User: The target is phosphoribosyl-dephospho-CoA transferase from Desmospora activa.

Target sequence: MPHYLLRLGKAKDLVTDVTPPEWVGESLCIAPWVVVRRAPVKNGLIPVGVRGKERKQRFAAYLPPGLVQEQISPERLAVARDWQKMRRSRFQQAIAALDVVKAIMERVSLSWGPVGSVGFELATGVPVVKPTSDLDLILRTPDEIPYETAHWLVRALEVVPVRVDVQIETAIGAVALTEYAGEGEKILLRTMNGPVLITREEL

Starting antibody Fv, each chain numbered sequentially: VH: EVQLVESGGGLVQPGGSLRLSCAASGFTFSNSIIHWVRQAPGKGLEWVAYIRPDSGRTSYADSVKGRFTISADTSKNTAYLQMNSLRAEDTAVYYCARASYGYTPNFGYWGQGTLVTVSS VL: DIQMTQSPSSLSASVGDRVTITCRASQSIDDFLAWYQQKPGKAPKLLIYSADNLQSGVPSRFSGSRSGTDFTLTISSLQPEDFATYYCQQLDIDTIQWTFGQGTKVEIK

The predicted pose of the binder on its target:
């Protein structure tokens, strides 16, 4: 599932179309974790991305399911609450903001979790979150989110002192919470085959 | 070092207008929440309004809705409080405030305040 | 609307005394209650956030607690620099409003 963190045994476990840049091996030596991408499965292989130190350092690859050593969901990171005891949370407001986000999310019956740099740092311990980092979240639900709930969430998250970007994970792709709660007749859906515009009824 | 410096306070007649400024430094202004909090002489603290400078989102206390407008200029790292239709009960020291770095929602950083007196 | 009732409005105490200040919410609220200290002519200073978390740099003699709708600030052994006015403050996430208690003045006996 997109945004899951997968631990691999060796950098060579990755299947690549091109020779990886040198930073890929260096990053996997520090933290042998990859992020599941929103992309088609290729010959039973999981689409993954390697995250480097710099924002530009992203490398697309594939991982055989049988070589996954461990997986961590964003939702598991939210339940674990390890950020409350982390010394870095006092200096990185995107991590510290998870206390307020947790309180807000407890008001709704939705599964949620941190993704992006915050999710990666929580899972791996590698200090990738910066003072300017946004807080990226996902929401997962088997059911449609009521409009009033989505609108309330947008308003409630405004009290968080960092930019909070929320994606709603649906059966057919991801939608930004702010767009879902907005007034537009069409919504941008992020699918495994790229973005498409759909109507609210099609969602 | 986080700094918030208020200016623009002074004496104004009832029904008049005044604009306060909050000059910010030492943090990323555009990705923050800036608040105004006031304190009438000898009285307690009262929250007035907030703005998120990057989105322009605002909220106001009921006591000032329709009369006060908060705004921000990210190119100047400055928030403003436009106060219209001023009343005697608006007499107060006006503080600019921001949440603690990493600990929300609270007011961890405060300016020194600017006095607004509404009197004939 | 959520109202915060702070008590007592004032108290007199000696250095070394245990001091307790209570803030009561008119209805159930989240743990987003903060405590502030304010000295005359100065801006408020944050002491406690999220009901019971000590702000960095604040002495350990300050603590916060919650029981139902009652929130308590405790100073375990009052010091000369602790004579000030104390305010509680809550955030109502549902309405996006910040509300302060009326304040408690702590005076030297």
């Amino acid at each position: 599932m997109p945004h899951y963190l997968l631990r691999l045994g060796k950098a060579k476990d990755l299947v690549t179309d091109v020779t990886p840049p040198e930073w890929v091996g260096e990053s996997l030596c520090i933290a042998p974790w990859v992020v599941v991408r929103r992309a088609p499965v290729k010959n039973g292989l999981i689409p993954v991305g390697v995250r480097g130190k710099e924002r530009k350092q992203r490398f697309a690859a594939y991982l055989p399911p049988g070589l996954v050593q461990e997986q961590i969901s964003p939702e598991r990171l939210a339940v674990a609450r390890d950020w409350q005891k982390m010394r870095r949370s006092r200096f990185q407001q995107a991590i510290a903001a998870l206390d307020v986000v947790k309180a807000i999310m407890e008001r709704v019956s939705l599964s949620w979790g941190p993704v992006g740099s915050v999710g990666f740092e929580l899972a791996t311990g590698v200090p990738v979150v910066k003072p300017t980092s946004d807080l990226d979240l996902i929401l997962r639900t088997p059911d449609e989110i009521p409009y009033e709930t989505a609108h309330w969430l947008v308003r409630a998250l405004e009290v968080v002192p960092v930019r909070v970007d929320v994606q709603i994970e649906t059966a057919i792709g991801a939608v930004a919470l702010t767009e879902y709660a907005g007034e537009g007749e069409k919504i941008l859906l992020r699918t495994m085959n790229g973005p498409v515009l759909i109507t609210r009824e099609e969602l | 070092e986080v700094q918030l410096v208020e200016s623009g306070g002074g004496l104004v007649q009832p029904g008049g207008s005044l604009r306060l400024s909050c000059a910010a430094s030492g943090f990323t202004f555009s990705n923050s929440i800036i608040h105004w909090v006031r304190q009438a002489p000898g009285k307690g603290l009262e929250w007035v309004a907030y703005i998120r400078p990057d989105s322009g989102r605002t909220s106001y206390a009921d006591s000032v809705k329709g009369r006060f407008t908060i705004s921000a200029d990210t190119s100047k790292n400055t928030a403003y409080l436009q106060m219209n239709s001023l009343r005697a009960e608006d007499t107060a020291v006006y503080y600019c405030a921001r949440a603690s770095y990493g600990y929300t929602p609270n007011f961890g950083y405060w300016g020194q305040g600017t006095l607004v007196t509404v009197s004939s | 609307d959520i109202q915060m009732t702070q008590s007592p409005s004032s108290l007199s105490a000696s250095v070394g005394d245990r001091v307790t200040i209570t803030c009561r919410a008119s209805q159930s609220i989240d743990d987003f209650l903060a405590w502030y200290q304010q000295k005359p002519g100065k801006a408020p200073k944050l002491l406690i956030y999220s009901a019971d978390n000590l702000q960095s740099g604040v002495p350990s003699r300050f603590s916060g607690s919650r029981s139902g709708t009652d929130f308590t600030l405790t100073i375990s052994s009052l010091q000369p620099e602790d004579f000030a006015t104390y305010y509680c403050q809550q955030l109502d996430i549902d309405t996006i409003q910040w509300t302060f208690g009326q304040g408690t003045k702590v005076e030297i006996k």

Expert: Everything said here about structures and binding comes from computational prediction, not measurement.

User: Is L:Phe32Leu likely to make the binder stickier toward the target?

Expert: No, likely unchanged, so the parent sequence stays. With H: and L: marking the binder's heavy and light chains and target residues unprefixed, L:Phe32 in CDR-L1 rests against helical Val100 and Ala103. Leucine keeps both hydrophobic contacts. L:Asp30 trades its Arg107 salt bridge for one with Lys102, and H:Tyr103 gains a hydrogen bond to the Arg90 backbone.

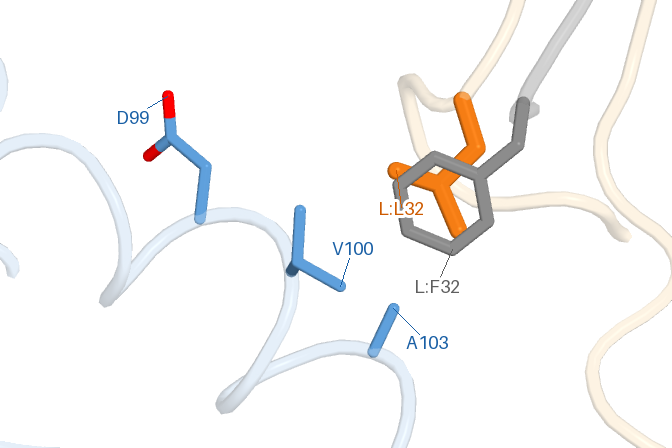
L:Phe32Leu beside Asp99, Val100 and Ala103, with the old side chain gray, the new orange and target residues blue. These views use one predicted model apiece and draw its polar contacts as dashes; a bond that most other predictions lack is treated as absent in the text.

User: What happens to binding when the binder carries H:Arg52Val?

Expert: It probably deteriorates. H:Arg52 in CDR-H2 hydrogen-bonds to the backbone of Glu158, Val160 and Val162. Valine's side chain cannot donate such bonds, which may be why the variant has no reliable placement.

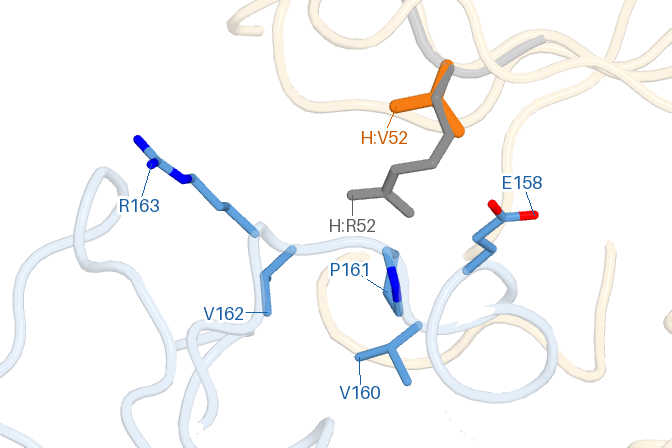
H:Arg52Val, overlaid on the parent's pose, near Glu158, Val160 and Val162.

User: Is binding diminished with H:Thr28Asn, H:Arg52Leu and L:Phe32Asn?

Expert: Yes, predicted binding is diminished, and the docking is uncertain. H:Thr28 has no stable target contact, but leucine removes the arginine's hydrogen bonds and asparagine puts a polar group by Val100. Their effects cannot be separated.

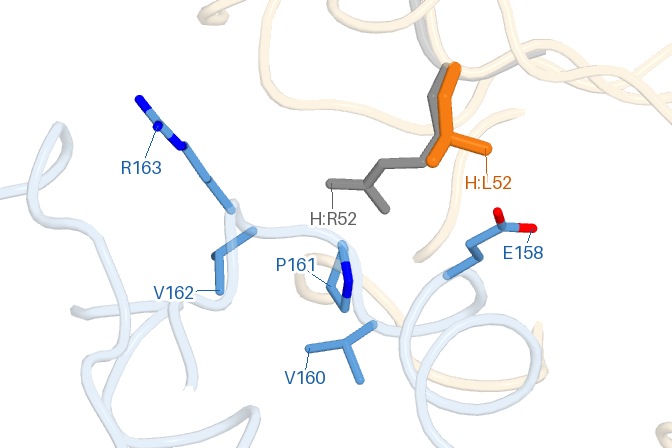
H:Arg52Leu, overlaid on the parent's pose, near Glu158, Val160 and Val162.

User: Is the variant with L:Phe32Ile and L:Leu91Asp worth pursuing?

Expert: No, it is predicted to bind worse, with no dependable pose. L:Leu91 in CDR-L3 touches Val159, where burying a charge could be costly. Isoleucine's different shape at L:32 may also contribute.

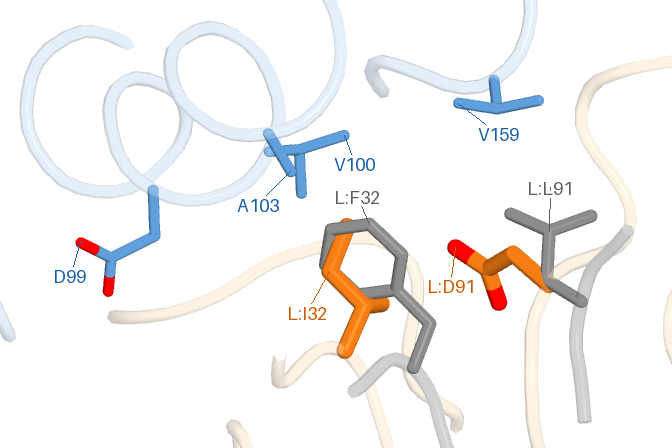
L:Phe32Ile and L:Leu91Asp with Val100, Ala103 and Val159.

User: Is binding worse or better with H:Ser32Met and L:Leu91Pro?

Expert: Worse, by prediction, and the complex is poorly defined. H:Ser32 has no consistent target contact. Proline could cost the Val159 contact or distort CDR-L3, though neither substitution is tried alone.

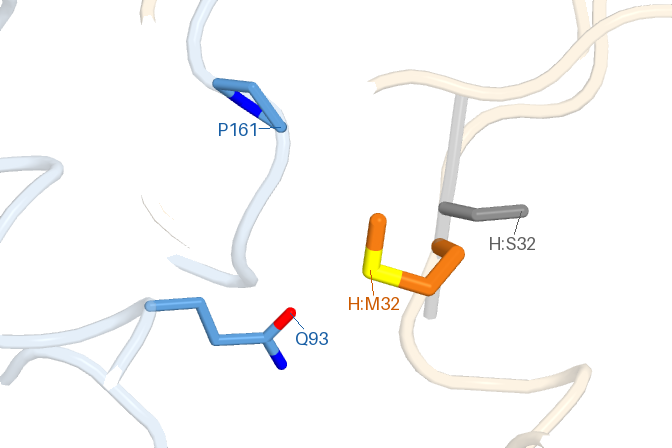
H:Ser32Met near Gln93 and Pro161.

User: Is L:Phe32Tyr likely to make the binder stickier?

Expert: No, likely less sticky, and its placement is uncertain. Tyrosine adds only a hydroxyl to the ring against Val100 and Ala103. Since leucine is tolerated, this spot may dislike the extra length or polarity.

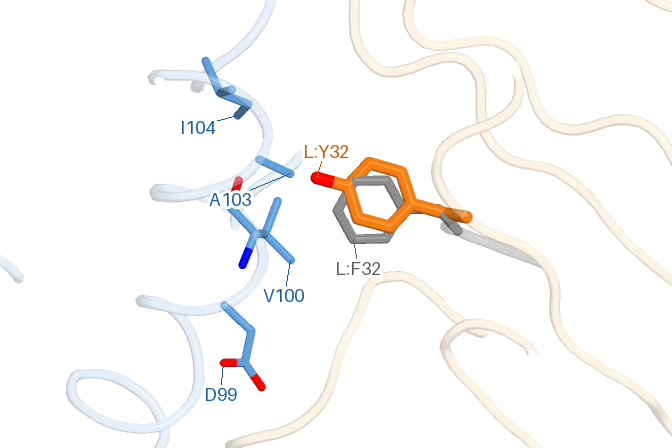
L:Phe32Tyr, overlaid on the parent's pose, beside Asp99, Val100, Ala103 and Ile104.

User: What happens with H:Tyr101Val and L:Phe32Asp?

Expert: Binding probably deteriorates, and no clear pose emerges. Valine removes the CDR-H3 ring that lies against Gln93, while aspartate brings charge to hydrophobic Val100 and Ala103. Either could be responsible.

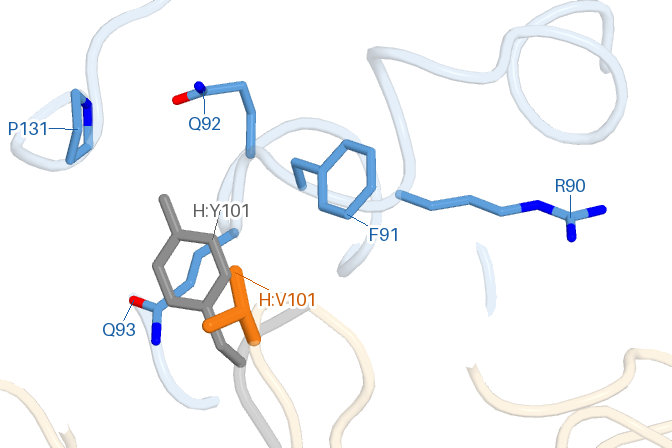
H:Tyr101Val near Arg90, Phe91 and Gln93.

User: Is binding diminished with H:Asn31Ile and H:Arg57Leu?

Expert: Yes, in the prediction, which cannot settle on a pose. H:Asn31 only grazes Gln93 and the Pro161 to Arg163 loop, while H:Arg57 forms a salt bridge with Glu158. Both polar residues become hydrophobic, which may suit these surroundings poorly.

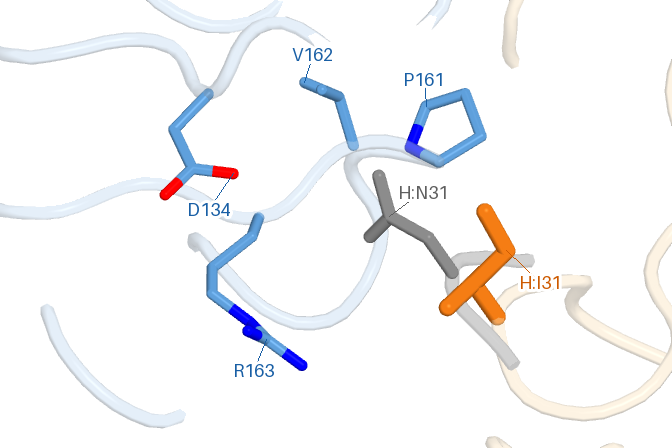
H:Asn31Ile near Pro161, Val162 and Arg163.

User: Is the variant with H:Thr28Arg and H:Ile33Lys worth pursuing?

Expert: No, its modelled binding is worse and its position unresolved. H:Ile33 in CDR-H1 sits against Val159 and Pro161. A charge on that nonpolar patch seems the likelier problem, since H:Thr28 has no lasting contact to lose.

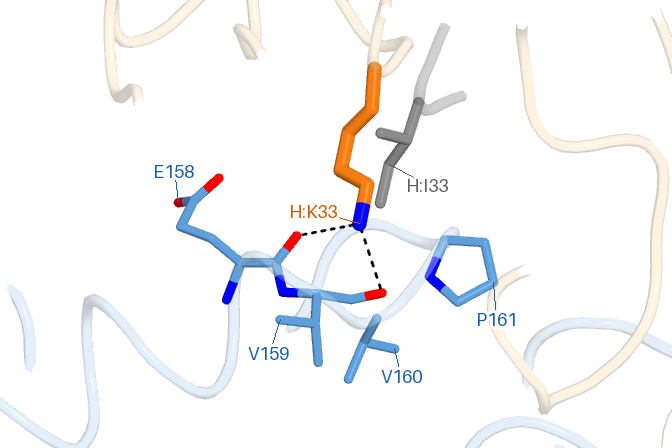
H:Ile33Lys beside Glu158, Val159, Val160 and Pro161.

User: Is binding worse or better with H:Thr104Leu and L:Phe32Tyr?

Expert: It is predicted to be worse, without a trustworthy pose. H:Thr104 contacts Val100 and Pro161, and leucine might crowd them. However, L:Phe32Tyr is unfavorable alone, so this trial says little about leucine.

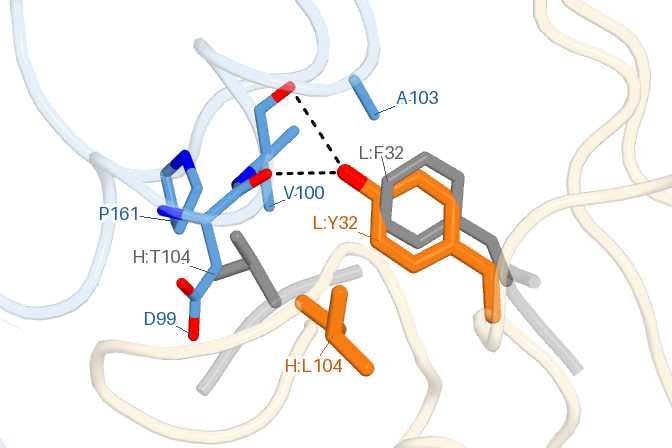
L:Phe32Tyr and H:Thr104Leu with Val100, Ala103 and Pro161.

User: Is L:Ile93Lys likely to make the binder stickier?

Expert: No, likely less sticky, with doubtful docking. L:Ile93 nestles against Ile104 and Trp152. Lysine would bring positive charge into that hydrophobic site and close to Arg107, a plausible cause.

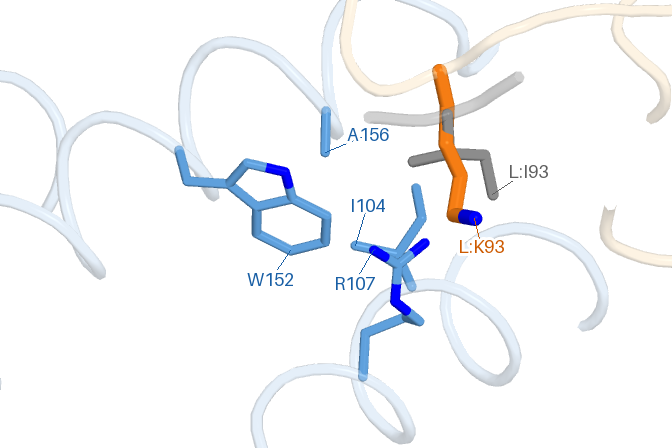
L:Ile93Lys among Ile104, Arg107, Trp152 and Ala156.

User: What happens when the binder carries L:Asp94Asn?

Expert: Binding probably improves, and this becomes the parent sequence. In CDR-L3, the aspartate's salt bridge with Arg107 gives way to a hydrogen bond, while H:Tyr103 loses contact with Arg90. Those changes do not explain the gain, but a neutral polar partner seems sufficient for Arg107 here.

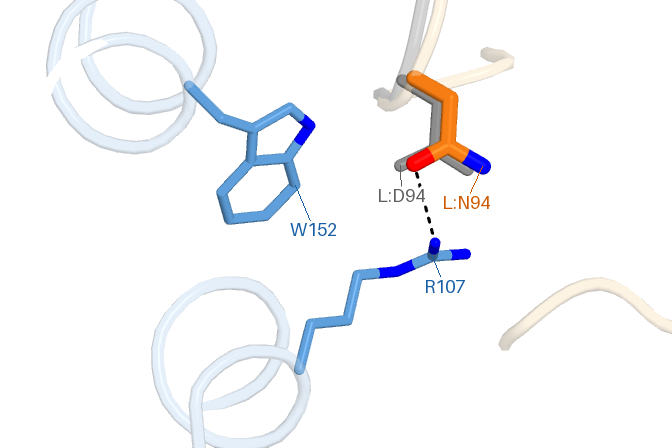
L:Asp94Asn beside Arg107 and Trp152.

User: Is binding diminished with H:Arg57Ser, H:Tyr101Glu and L:Asn94Thr?

Expert: No, it is predicted to be enhanced, and all three enter the parent sequence. L:Thr94 keeps the Arg107 hydrogen bond and adds a backbone-mediated one with Trp152. H:Ser57 still touches Glu158 without the salt bridge, and H:Glu101 only brushes Gln93.

Elsewhere, H:Tyr50 reaches Val159 and L:Phe32 reaches Asp99, although L:Leu91 loosens from Val159 and H:Asp54 comes near the like-charged Glu158. The new bond may help, but no single substitution can be credited.

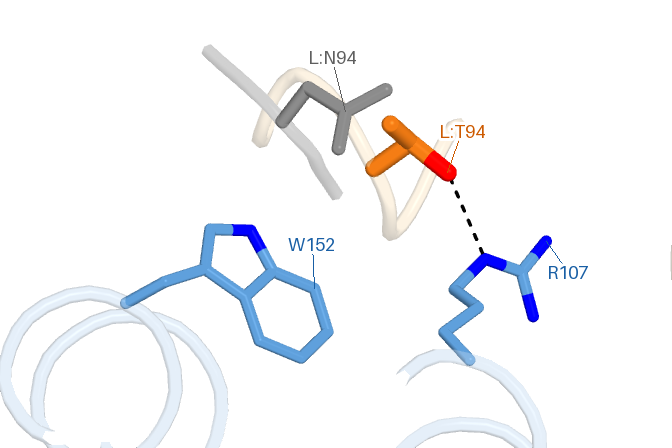
L:Asn94Thr beside Arg107 and Trp152.

User: Is the variant with L:Leu91Phe and L:Ile93Val worth pursuing?

Expert: Yes, it is expected to bind better, and both join the parent sequence. The larger phenylalanine presses against Val159, which leucine now hardly reaches. The smaller valine keeps Ile104 and Arg107 and exchanges Trp152 for Ala103, while H:Tyr103 gains Pro161. Together they may fit the two helices more snugly.

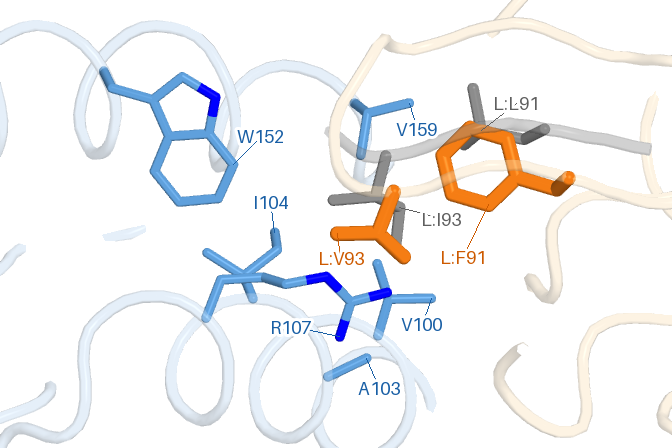
L:Ile93Val and L:Leu91Phe with Ala103, Ile104, Arg107, Trp152 and Val159.

User: Is binding worse or better with H:Asn31Arg and H:Ile33Tyr?

Expert: Far worse, as modelled, with no credible pose. H:Ile33 now fits against Val159, Val160 and Pro161, where tyrosine may be too bulky. Arginine at H:31 could also crowd the loop that asparagine merely skims.

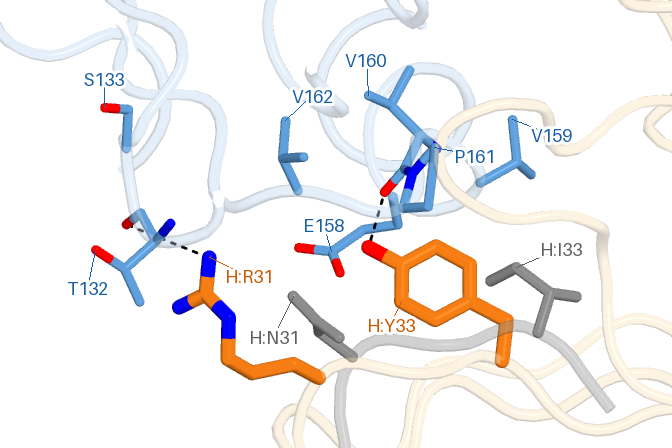
H:Ile33Tyr and H:Asn31Arg near Val159, Val160, Pro161 and Val162.

User: Is L:Phe32Leu likely to make the current parent stickier?

Expert: No, likely less sticky. Phenylalanine now spans Asp99, Val100 and Ala103. Leucine loses Ala103, although L:Asp30 picks it up. The substitution is neutral in the starting design, so the ring's value seems to depend on the surrounding interface.

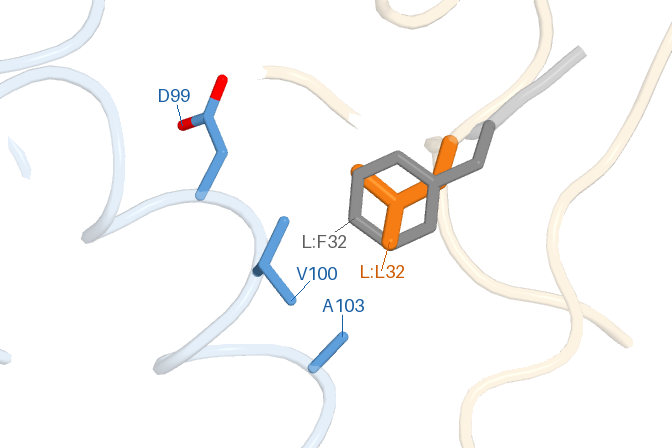
L:Phe32Leu beside Asp99, Val100 and Ala103.

User: What happens with H:Ser57Trp and L:Tyr49Val?

Expert: Binding probably deteriorates, so the parent sequence stays. Tryptophan keeps Glu158 and adds Arg155, but H:Tyr103 loses Pro161. Framework position L:49 makes no stable target contact with either residue, so any effect there is probably indirect. The contacts leave the cause unclear.

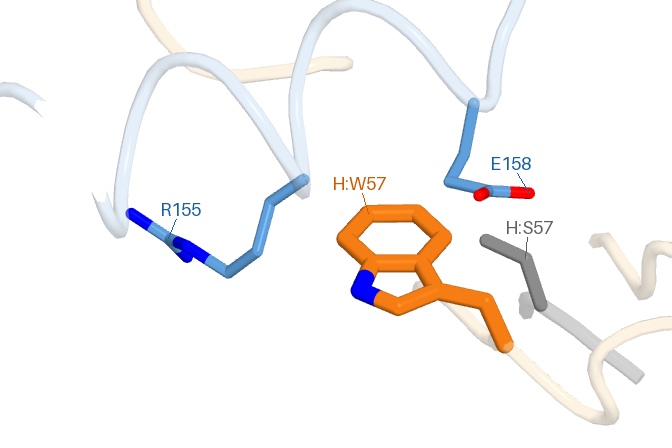
H:Ser57Trp beside Arg155 and Glu158.

User: Which design is best overall, and what does this target want from a binder?

Expert: The best carries H:Arg57Ser, H:Tyr101Glu, L:Leu91Phe, L:Ile93Val and L:Asp94Thr. Its predicted binding is far better than the starting design's, with moderate confidence in the interface.

Final sequence: VH: EVQLVESGGGLVQPGGSLRLSCAASGFTFSNSIIHWVRQAPGKGLEWVAYIRPDSGSTSYADSVKGRFTISADTSKNTAYLQMNSLRAEDTAVYYCARASEGYTPNFGYWGQGTLVTVSS VL: DIQMTQSPSSLSASVGDRVTITCRASQSIDDFLAWYQQKPGKAPKLLIYSADNLQSGVPSRFSGSRSGTDFTLTISSLQPEDFATYYCQQFDVTTIQWTFGQGTKVEIK

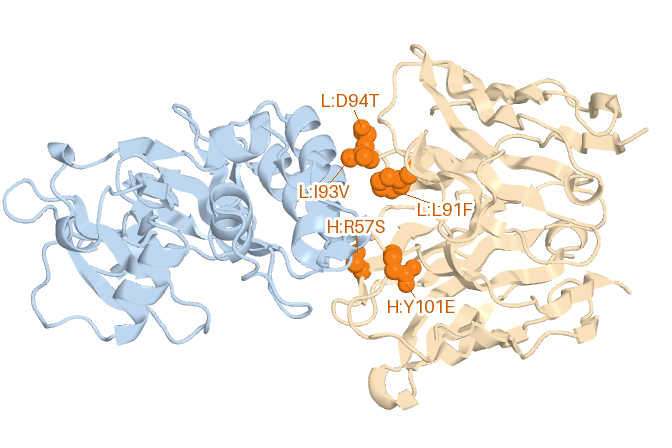
The final complex, target pale blue and binder pale orange, with side chains that differ from the start as orange spheres.

The predictions favor hydrophobic cover for two patches. Around Val159 and Pro161, that means H:Ile33, H:Tyr103, L:Phe91, L:Ile96 and L:Trp98. Along the helix bearing Val100, Ala103 and Ile104, it means L:Phe32, H:Pro105 and a compact nonpolar residue at L:93.

Among polar contacts, they favor H:Arg52, which bonds to the backbone of Glu158, Val160 and Val162 and forms a salt bridge with Glu158. Serines at H:55 and H:57 also meet Glu158. Arg107 pairs with L:Asp30 and with a neutral hydrogen-bonding residue at L:94, so not every starting salt bridge needs keeping.

They disfavor valine or leucine at H:52, tyrosine at L:32 and lysine at L:93. Charge at H:33, L:32 or L:91 and extra bulk at H:33 also look risky, though that evidence comes only from combined substitutions.